The starting design is an antibody Fv, made of a VH and a VL chain, modelled against the large ribosomal subunit protein eL20 from Candidatus Marsarchaeota.

Target: MITQKVFKVAGVMKSSFGWQRFTKYVLAPNEKVALERIYSIIGSKHRLKRFQIKIQEIKPVENTEEIQDPIIRSFVEQKV

Starting design: VH: QVQLVQSGAEVKKPGASVKVSCKASGYTFTSYSIHWVRQAPGQGLEWMGEIFPLIGQTNYNEKFKSRVTMTRDTSTSTVYMELSSLRSEDTAVYYCARVYDAEGLNLWGQGTTVTVSS VL: DIQMTQSPSSLSASVGDRVTITCRASQGINKYLAWYQQKPGKAPKLLIYSASKLQTGVPSRFSGSGSGTDFTFTISSLQPEDIATYYCQQNLSATYTFGQGTKLEIK

Computed backbone of the complex, before any changes:
């Protein structure tokens, strides 16, 4: 059984006038899987390649009350 | 305690290279990017680049891109900044700093003085 | 790169004075601006992030405001220990840039 954690990932991504900042929350068992999921989500949604996504921070969320996404929050509260 | 501790002062001749270390302690090393900022005597702060230690991804200021290399060793929680083809105008104090929660550079090393002279 | 221009380059003020320093970005940076204090021989210290938010442990006499291209840093009542050089810095883009600095002295 692989325990999922919520990770906060922050950095900058390419935009039409330069770069814009992002903060995303993802479910993953560890930091490396969280990173791969962030690359996939941002790359698919914004049509960006990895060199256009600069990660500056990745850490587990210890206070689940800071999670704003109700789907992710519900998942954490219902884990088995 | 949370800190960044840098290697000692260096004196170099023009054309040489310098490698400055920055050892992190008291926090999860791989979670935050480490930035390098230099300051020439009597001058302002100049951002040189960053490294994200989890994967070693770097992002350099174009001014230094051809001469700077940033690396890390996760087993010792240490980042390195190497500047090659040194010139007298590279004489400066070199700082490492950590970004936190997009709050800017909230943790700084003590600085490493690099002097380039003939 | 985004250019950051500080005003003034140097400033003299008396203890108790209200001190104002401005910073202008060459293009819009939303609220992604930080202010740093640097005392001689020391590393810079983060005071303000996100244009107006105080870093933990920073006295309330320090404040920041602005968004877009025009930003203001204020010391409401200057203290002797506030003698330093102050820098703004944008952190919107992948390339950080600092203003040229404002040296603050006591009259």
């Amino acid at each position: 059984m692989i325990t999922q954690k919520v990770f906060k990932v922050a950095g900058v991504m390419k935009s039409s006038f330069g770069w814009q900042r992002f903060t995303k929350y993802v479910l993953a068992p560890n930091e490396k899987v969280a990173l791969e999921r962030i690359y996939s989500i941002i790359g698919s949604k914004h049509r960006l390649k990895r060199f256009q996504i600069k990660i500056q921070e990745i850490k587990p969320v210890e206070n689940t009350e800071e999670i704003q996404d109700p789907i992710i929050r519900s998942f954490v509260e219902q884990k088995v | 305690q949370v800190q960044l501790v840098q290697s000692g002062a260096e004196v170099k001749k023009p054309g040489a290279s310098v490698k400055v270390s920055c050892k992190a302690s008291g926090y999860t090393f791989t979670s935050y990017s480490i930035h390098w900022v230099r300051q020439a005597p009597g001058q302002g702060l100049e951002w040189m680049g960053e490294i994200f230690p989890l994967i070693g991804q770097t992002n350099y200021n174009e001014k230094f891109k051809s001469r700077v290399t940033m690396t890390r060793d996760t087993s010792t929680s240490t980042v390195y900044m190497e500047l090659s083809s040194l010139r007298s105008e590279d004489t400066a104090v070199y700082y490492c700093a950590r970004v936190y929660d997009a709050e800017g550079l909230n943790l700084w090393g003590q600085g490493t003085t690099v002097t380039v002279s003939s | 790169d985004i250019q950051m221009t500080q005003s003034p380059s140097s400033l003299s003020a008396s203890v108790g004075d209200r001190v104002t320093i401005t910073c202008r970005a060459s293009q819009g940076i939303n609220k992604y601006l930080a202010w740093y204090q640097q005392k001689p021989g020391k590393a810079p210290k983060l005071l303000i992030y996100s244009a107006s938010k105080l870093q933990t442990g920073v006295p309330s006499r320090f404040s920041g405001s602005g968004s877009g291209t025009d930003f203001t840093f204020t010391i409401s009542s200057l203290q002797p220990e506030d003698i330093a050089t102050y820098y703004c810095q944008q952190n919107l883009s992948a390339t950080y840039t600092f203003g040229q600095g404002t040296k603050l002295e006591i009259k």

Numbering runs sequentially along each chain. Antibody residues are marked VH or VL, and unmarked residues belong to the target. All structures and binding outcomes here come from computational prediction, not measurement.

VH lies along the target strand running from Ile53 to Pro60. VH Ser31 and VH Ser33 pair backbone to backbone with Ile58 and Gln56, while VH Phe52 rests against the same strand. VH Leu54 and VH Ile55 reach a helix carrying Glu31, Lys32 and Leu35, and VH Asp101 forms salt bridges with Lys8 and Lys59. VL meets another strand at Trp19 and Arg21.

Each trial is compared with the parent sequence, the best design up to that point.

## Trial 1: VL position 93

What does VL Ser93Glu do in CDR-L3?

Result: Predicted affinity is lower. The serine only grazes Val12 and Trp19. Glutamate lies against Trp19 and hydrogen-bonds to its backbone, but neighboring VL Ala94 loses its contact with that residue. That loss, or the cost of partly burying a charge, may outweigh the new bond.

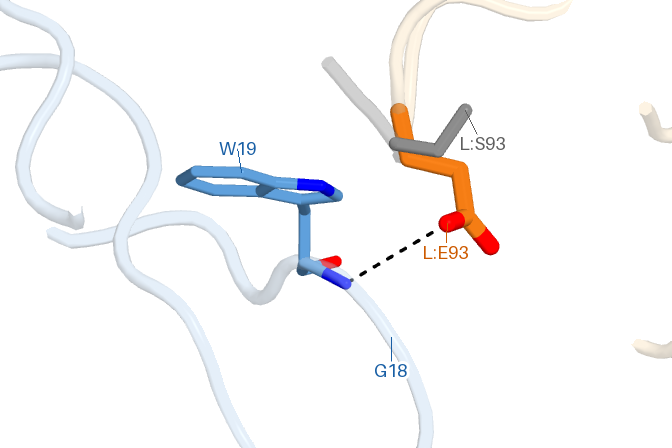
VL Ser93Glu near Gly18 and Trp19, with the old side chain in gray, the new one in orange and target residues in blue. Dashes in these pictures mark polar contacts in a single prediction; a bond that most other predictions lack is treated as absent in the text.

## Trial 2: Threonine at VL 93

How does the uncharged VL Ser93Thr compare?

Result: Predicted affinity is essentially unchanged. Threonine keeps the hydroxyl and adds a methyl group, making firmer contact with Trp19, but this apparently counts for little. The parent sequence keeps serine.

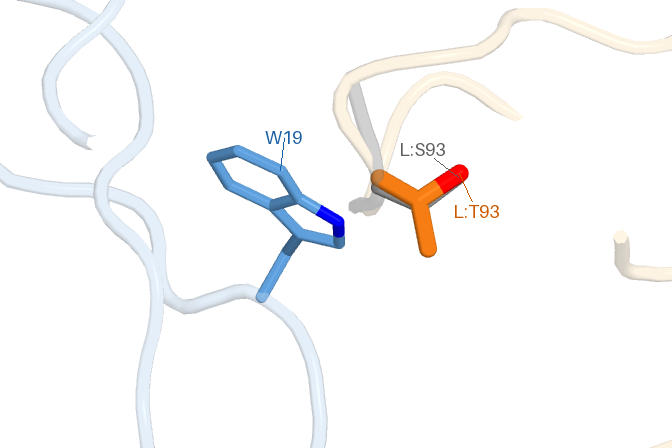
VL Ser93Thr beside Trp19.

## Trial 3: VL position 92

What happens when VL Leu92Ala shortens the adjacent side chain?

Result: The design is predicted to bind more tightly and becomes the parent sequence. Leucine only brushes Val12, Trp19, Gln20 and Arg21, and alanine still brushes all but Val12. Elsewhere, VH Val99 comes to rest against Gln56. Removing poorly used bulk may let the Fv settle better.

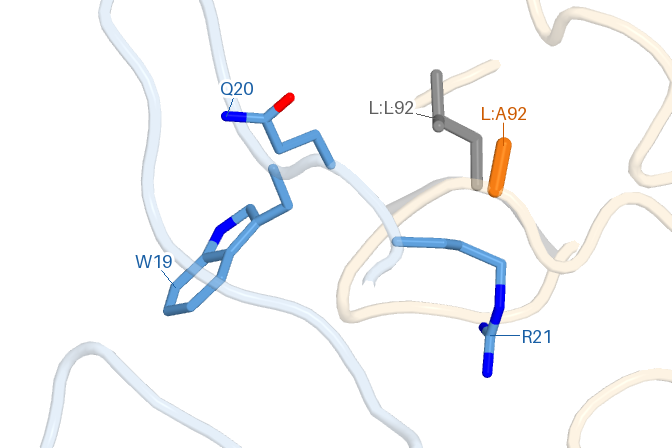
VL Leu92Ala with Trp19, Gln20 and Arg21.

## Trial 4: VH position 31

How does VH Ser31Arg affect CDR-H1?

Result: The substitution is computed to be favorable and is carried forward. Arginine retains the backbone pairing with Ile58, though serine's additional hydrogen bond there is gone. Its long side chain lies along Ile58, Lys59 and Pro60 and forms a salt bridge with Glu31. These gains plausibly outweigh the loosening of VH Val99 from Gln56.

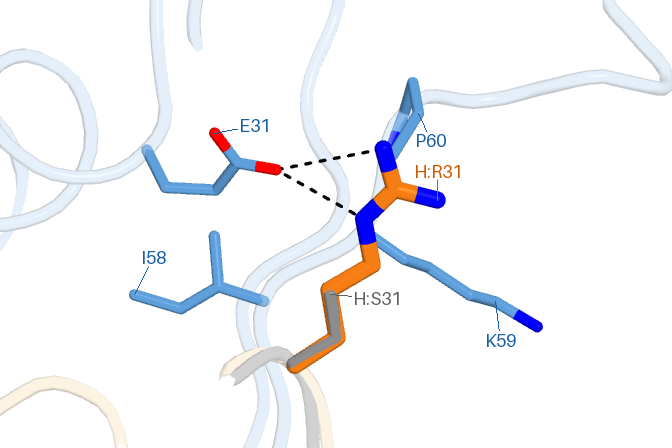
VH Ser31Arg with Glu31, Ile58, Lys59 and Pro60.

## Trial 5: VH positions 31, 35 and 50

What is the effect of VH Arg31Ile/His35Thr/Glu50Ser?

Result: The calculation disfavors the combination. VH Ile31 keeps the backbone pairing but gives up the salt bridge and the Pro60 contact. The shorter VH Thr35 and VH Ser50 no longer reach Gln56, which removes the glutamate's hydrogen bond. VH Ser33 gains a bond to the Gln56 backbone, apparently too little to compensate. No single substitution can be blamed.

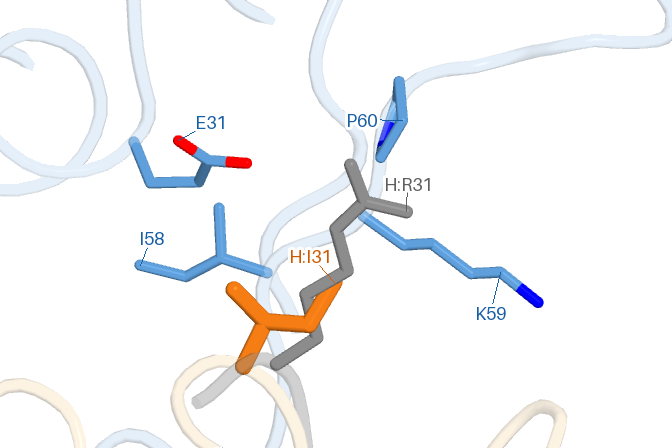
VH Arg31Ile with Glu31, Ile58, Lys59 and Pro60.

## Trial 6: VH position 52

What does a hydroxyl on this CDR-H2 ring, from VH Phe52Tyr, change?

Result: The design is predicted to bind more weakly. Phenylalanine covers the strand from Ile55 to Ile58, whereas tyrosine loses Glu57 and gains no hydrogen bond to the target. An unpartnered hydroxyl probably fits poorly on this close-packed surface.

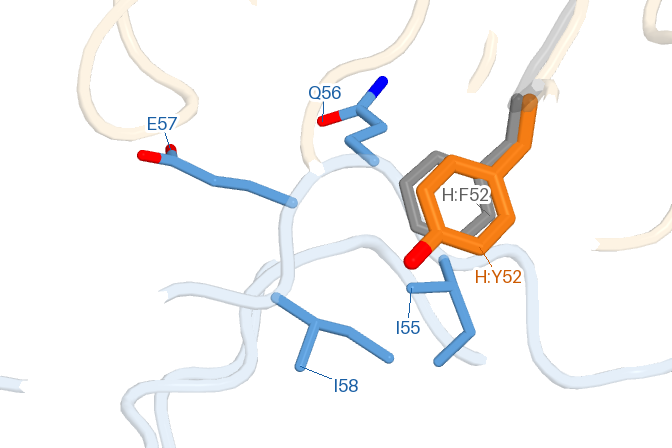
VH Phe52Tyr against Ile55, Gln56, Glu57 and Ile58.

## Trial 7: VH position 54

How does VH Leu54Phe fare against the target helix?

Result: The predicted effect is neutral. Leucine touches Glu31 and Lys32, and the larger ring extends to Leu35. The extra hydrophobic contact brings no clear gain by itself, so leucine stays.

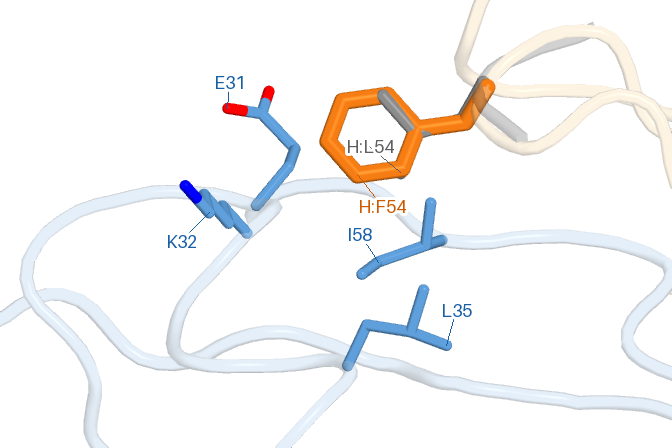
VH Leu54Phe with Glu31, Lys32, Leu35 and Ile58.

## Trial 8: VH position 100

What does VH Tyr100Trp do in CDR-H3?

Result: Computed affinity stays about level. Tyrosine only skims Glu57 and Lys59, and tryptophan skims Glu57 alone. Neither ring seems engaged enough to matter, and the substitution is not kept.

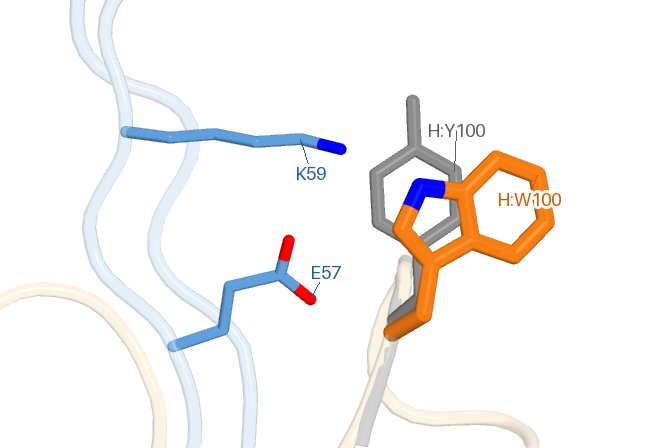
VH Tyr100Trp near Glu57 and Lys59.

## Trial 9: VH 54 and 99, VL 96

What comes of combining VH Leu54Phe/Val99Leu with VL Tyr96Trp?

Result: The predicted effect is positive, and all three substitutions enter the parent sequence. VH Phe54 again reaches Leu35, and VH Leu99 presses against Gln56, which valine only grazed. VL Trp96 gives up tyrosine's hydrogen bond to Gln56, and VH Arg31 loses its salt bridge to Glu31.

Better nonpolar packing may outweigh those polar losses. VH Leu54Phe was neutral alone, which suggests that the other substitutions or the combination matter, but their shares cannot be separated.

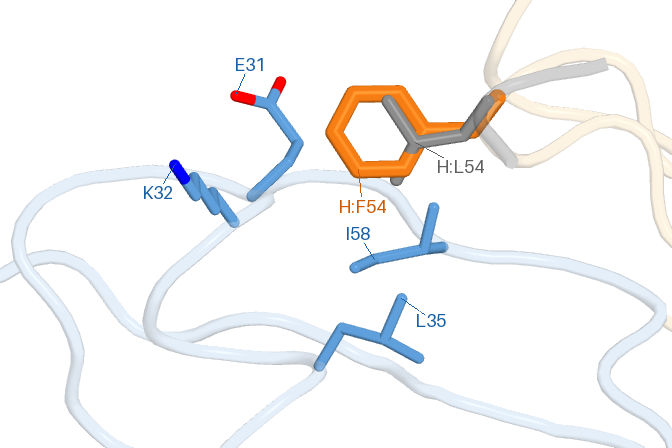
VH Leu54Phe, one of the three substitutions, with Glu31, Lys32, Leu35 and Ile58.

## Trial 10: VH position 33

How does the interface respond to VH Ser33Ile?

Result: Predicted affinity is far lower. Serine sits against Gln56 and pairs with its backbone, while the isoleucine variant cannot be placed reliably on the target. A bulky, branched side chain probably prevents the two backbones from approaching closely.

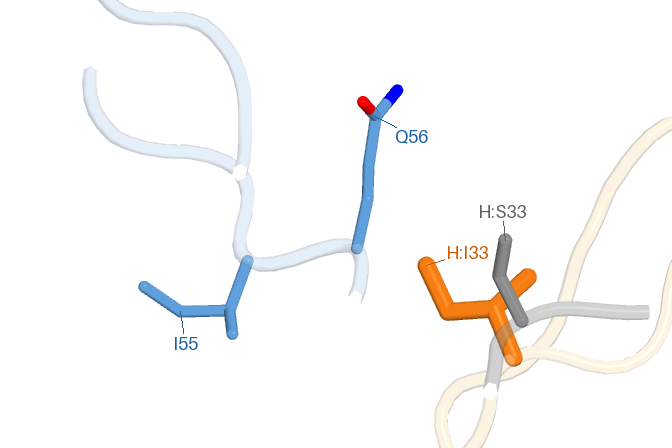
VH Ser33Ile near Ile55 and Gln56.

## Trial 11: VH 31 and 57, VL 94

What follows from VH Arg31Thr/Gln57Lys together with VL Ala94Val?

Result: The set is computed to be strongly unfavorable. VH Thr31 keeps the Ile58 pairing but loses Pro60. VH Gln57 hydrogen-bonds to the backbone of Ile53 and Ile55, whereas lysine makes no lasting contact. VL Val94 adds Val12 and Lys54 to alanine's contact with Trp19.

Losing the glutamine's bonds is a plausible cause, since lysine cannot both donate and accept as an amide does, but this trial does not isolate it.

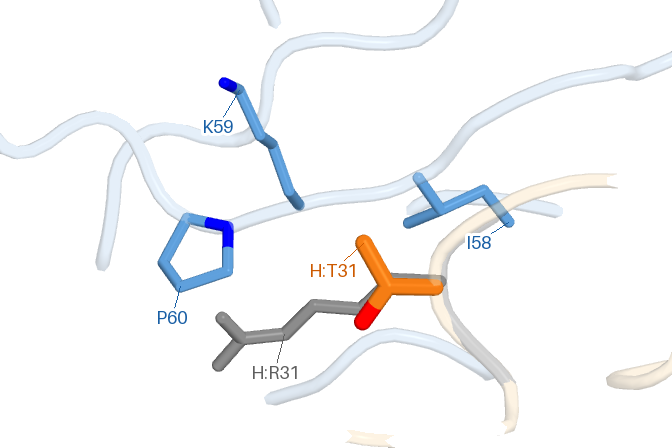
VH Arg31Thr with Ile58, Lys59 and Pro60.

## Trial 12: VH position 100 revisited

Does VH Tyr100Trp behave differently in the current parent sequence?

Result: Again, predicted affinity hardly moves. The light touch on Lys59 disappears and the one on Glu57 remains, as expected of a peripheral position. Tyrosine stays.

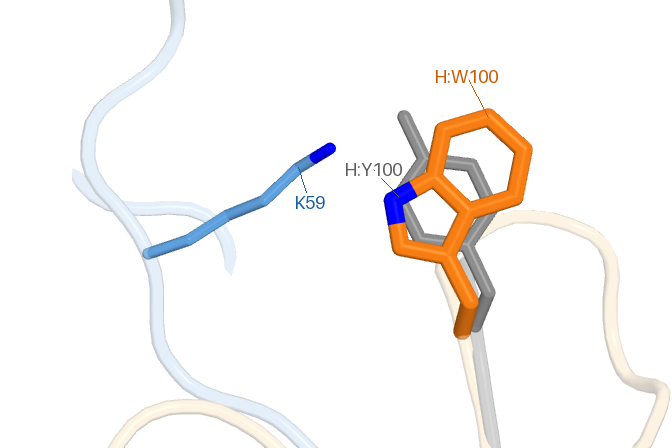
VH Tyr100Trp near Lys59.

## Trial 13: VH positions 33, 57 and 99

What does VH Ser33His/Gln57Asp/Leu99Ala do across the three VH loops?

Result: The design is predicted to bind much more weakly. With no dependable bound arrangement, its new contacts cannot be read. All three original residues engage the Ile53 to Gln56 stretch. Histidine may crowd it as isoleucine seemed to, aspartate lacks glutamine's reach and donor group, and alanine offers less packing surface. Any of these could contribute.

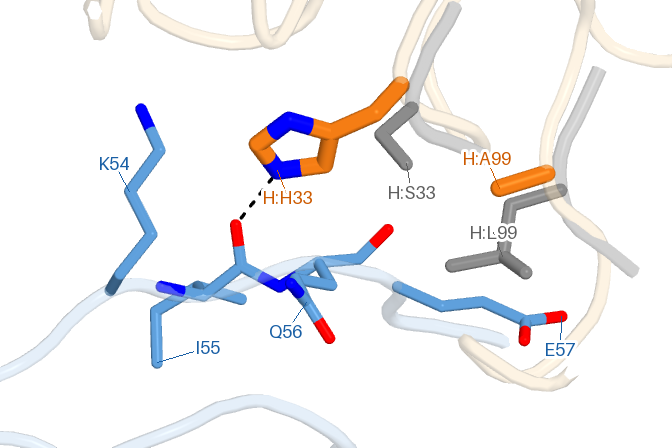
VH Ser33His and VH Leu99Ala near Lys54, Ile55, Gln56 and Glu57.

## Trial 14: VH position 101

What happens when VH Asp101Asn removes a charge?

Result: The calculation shows no clear preference, and aspartate is retained. It forms salt bridges with Lys8 and Lys59 but also sits close to the like-charged Glu57. Asparagine keeps only a hydrogen bond to Lys59. Lost attraction and relieved repulsion may roughly cancel.

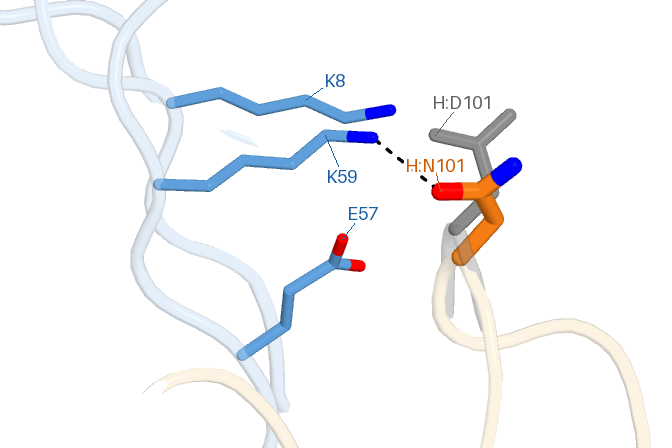
VH Asp101Asn with Lys8, Glu57 and Lys59.

## Trial 15: VH positions 32, 54 and 104

How does VH Tyr32His/Phe54Leu/Gly104Leu compare?

Result: Predicted binding is about the same, and the parent sequence stands. VH His32 trades tyrosine's Lys59 contact for a hydrogen bond to Glu57. VH Leu54 loses Lys32, and VH 104 has no stable target contact in either form. VH Arg31 regains its Glu31 salt bridge but leaves Lys59, while VH Asp101 loses Lys8. Gains and losses appear to balance.

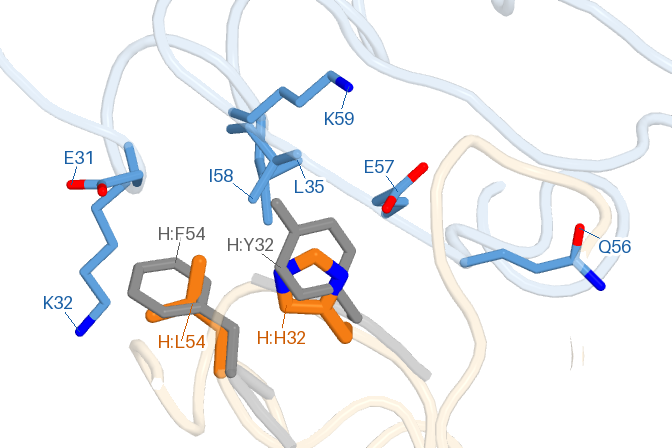
VH Phe54Leu and VH Tyr32His with Glu31, Lys32, Leu35 and the strand from Gln56 to Lys59.

## Trial 16: VH 52 and 54, VL 32

What do the larger aromatics of VH Phe52Tyr/Phe54Trp and VL Tyr32Trp do?

Result: The predicted effect is negative. VH Tyr52 again loses Glu57, VH Trp54 loses Glu31, and VL Trp32 simply keeps tyrosine's contact with Arg21. The added bulk reaches nothing new. VH Phe52Tyr was unfavorable alone and may explain the drop.

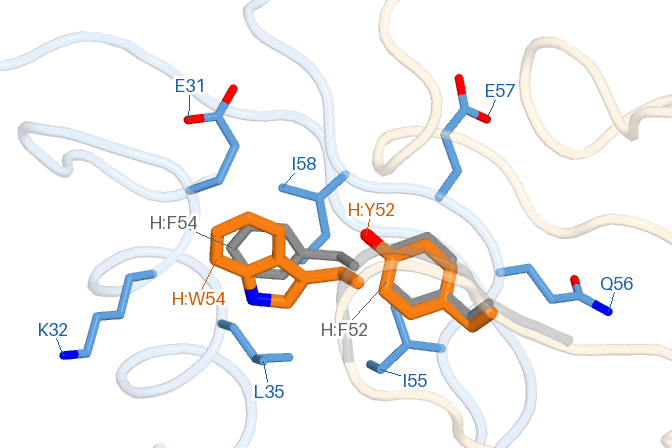
VH Phe52Tyr and VH Phe54Trp with Glu31, Lys32, Leu35 and the strand from Ile55 to Ile58.

## What this target wants

The best design comes from trial 9 and carries VH Ser31Arg/Leu54Phe/Val99Leu and VL Leu92Ala/Tyr96Trp. It is predicted to bind far more tightly than the starting design, with a confidently modelled interface.

Final design: VH: QVQLVQSGAEVKKPGASVKVSCKASGYTFTRYSIHWVRQAPGQGLEWMGEIFPFIGQTNYNEKFKSRVTMTRDTSTSTVYMELSSLRSEDTAVYYCARLYDAEGLNLWGQGTTVTVSS VL: DIQMTQSPSSLSASVGDRVTITCRASQGINKYLAWYQQKPGKAPKLLIYSASKLQTGVPSRFSGSGSGTDFTFTISSLQPEDIATYYCQQNASATWTFGQGTKLEIK

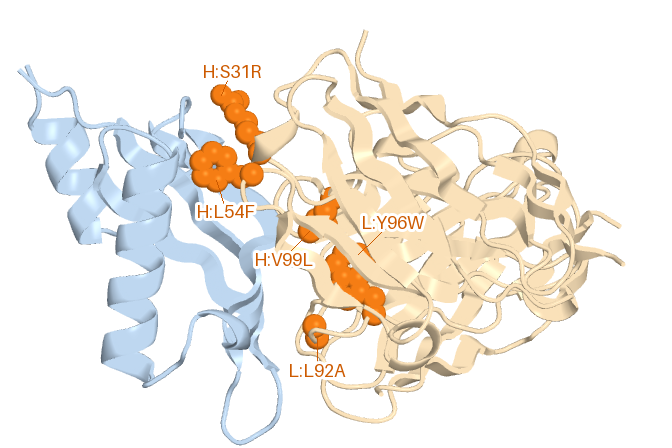
The final complex, with the target in pale blue, the binder in pale orange and the side chains that differ from the start as orange spheres.

The predictions favor a binder that fits closely along the Ile53 to Pro60 strand, pairing with its backbone through VH 31 and VH 33. They favor a long arginine at VH 31, whose packing persists even when its salt bridge does not, a small serine at VH 33 and phenylalanine at VH 52. VH Gln57 and VH Glu50 supply hydrogen bonds and look worth keeping, though both were changed only in combinations. Likewise, VH Leu99 and VL Trp96 near Gln56 are supported only as part of a set.

Around this core, the calculations accept leucine or phenylalanine at VH 54, tyrosine or tryptophan at VH 100, and aspartate or asparagine at VH 101. Near Trp19 they prefer alanine to leucine at VL 92, and a small neutral residue at VL 93. They argue against bulk at VH 33, a ring hydroxyl at VH 52, glutamate at VL 93, and combinations that put a charge in place of VH Gln57.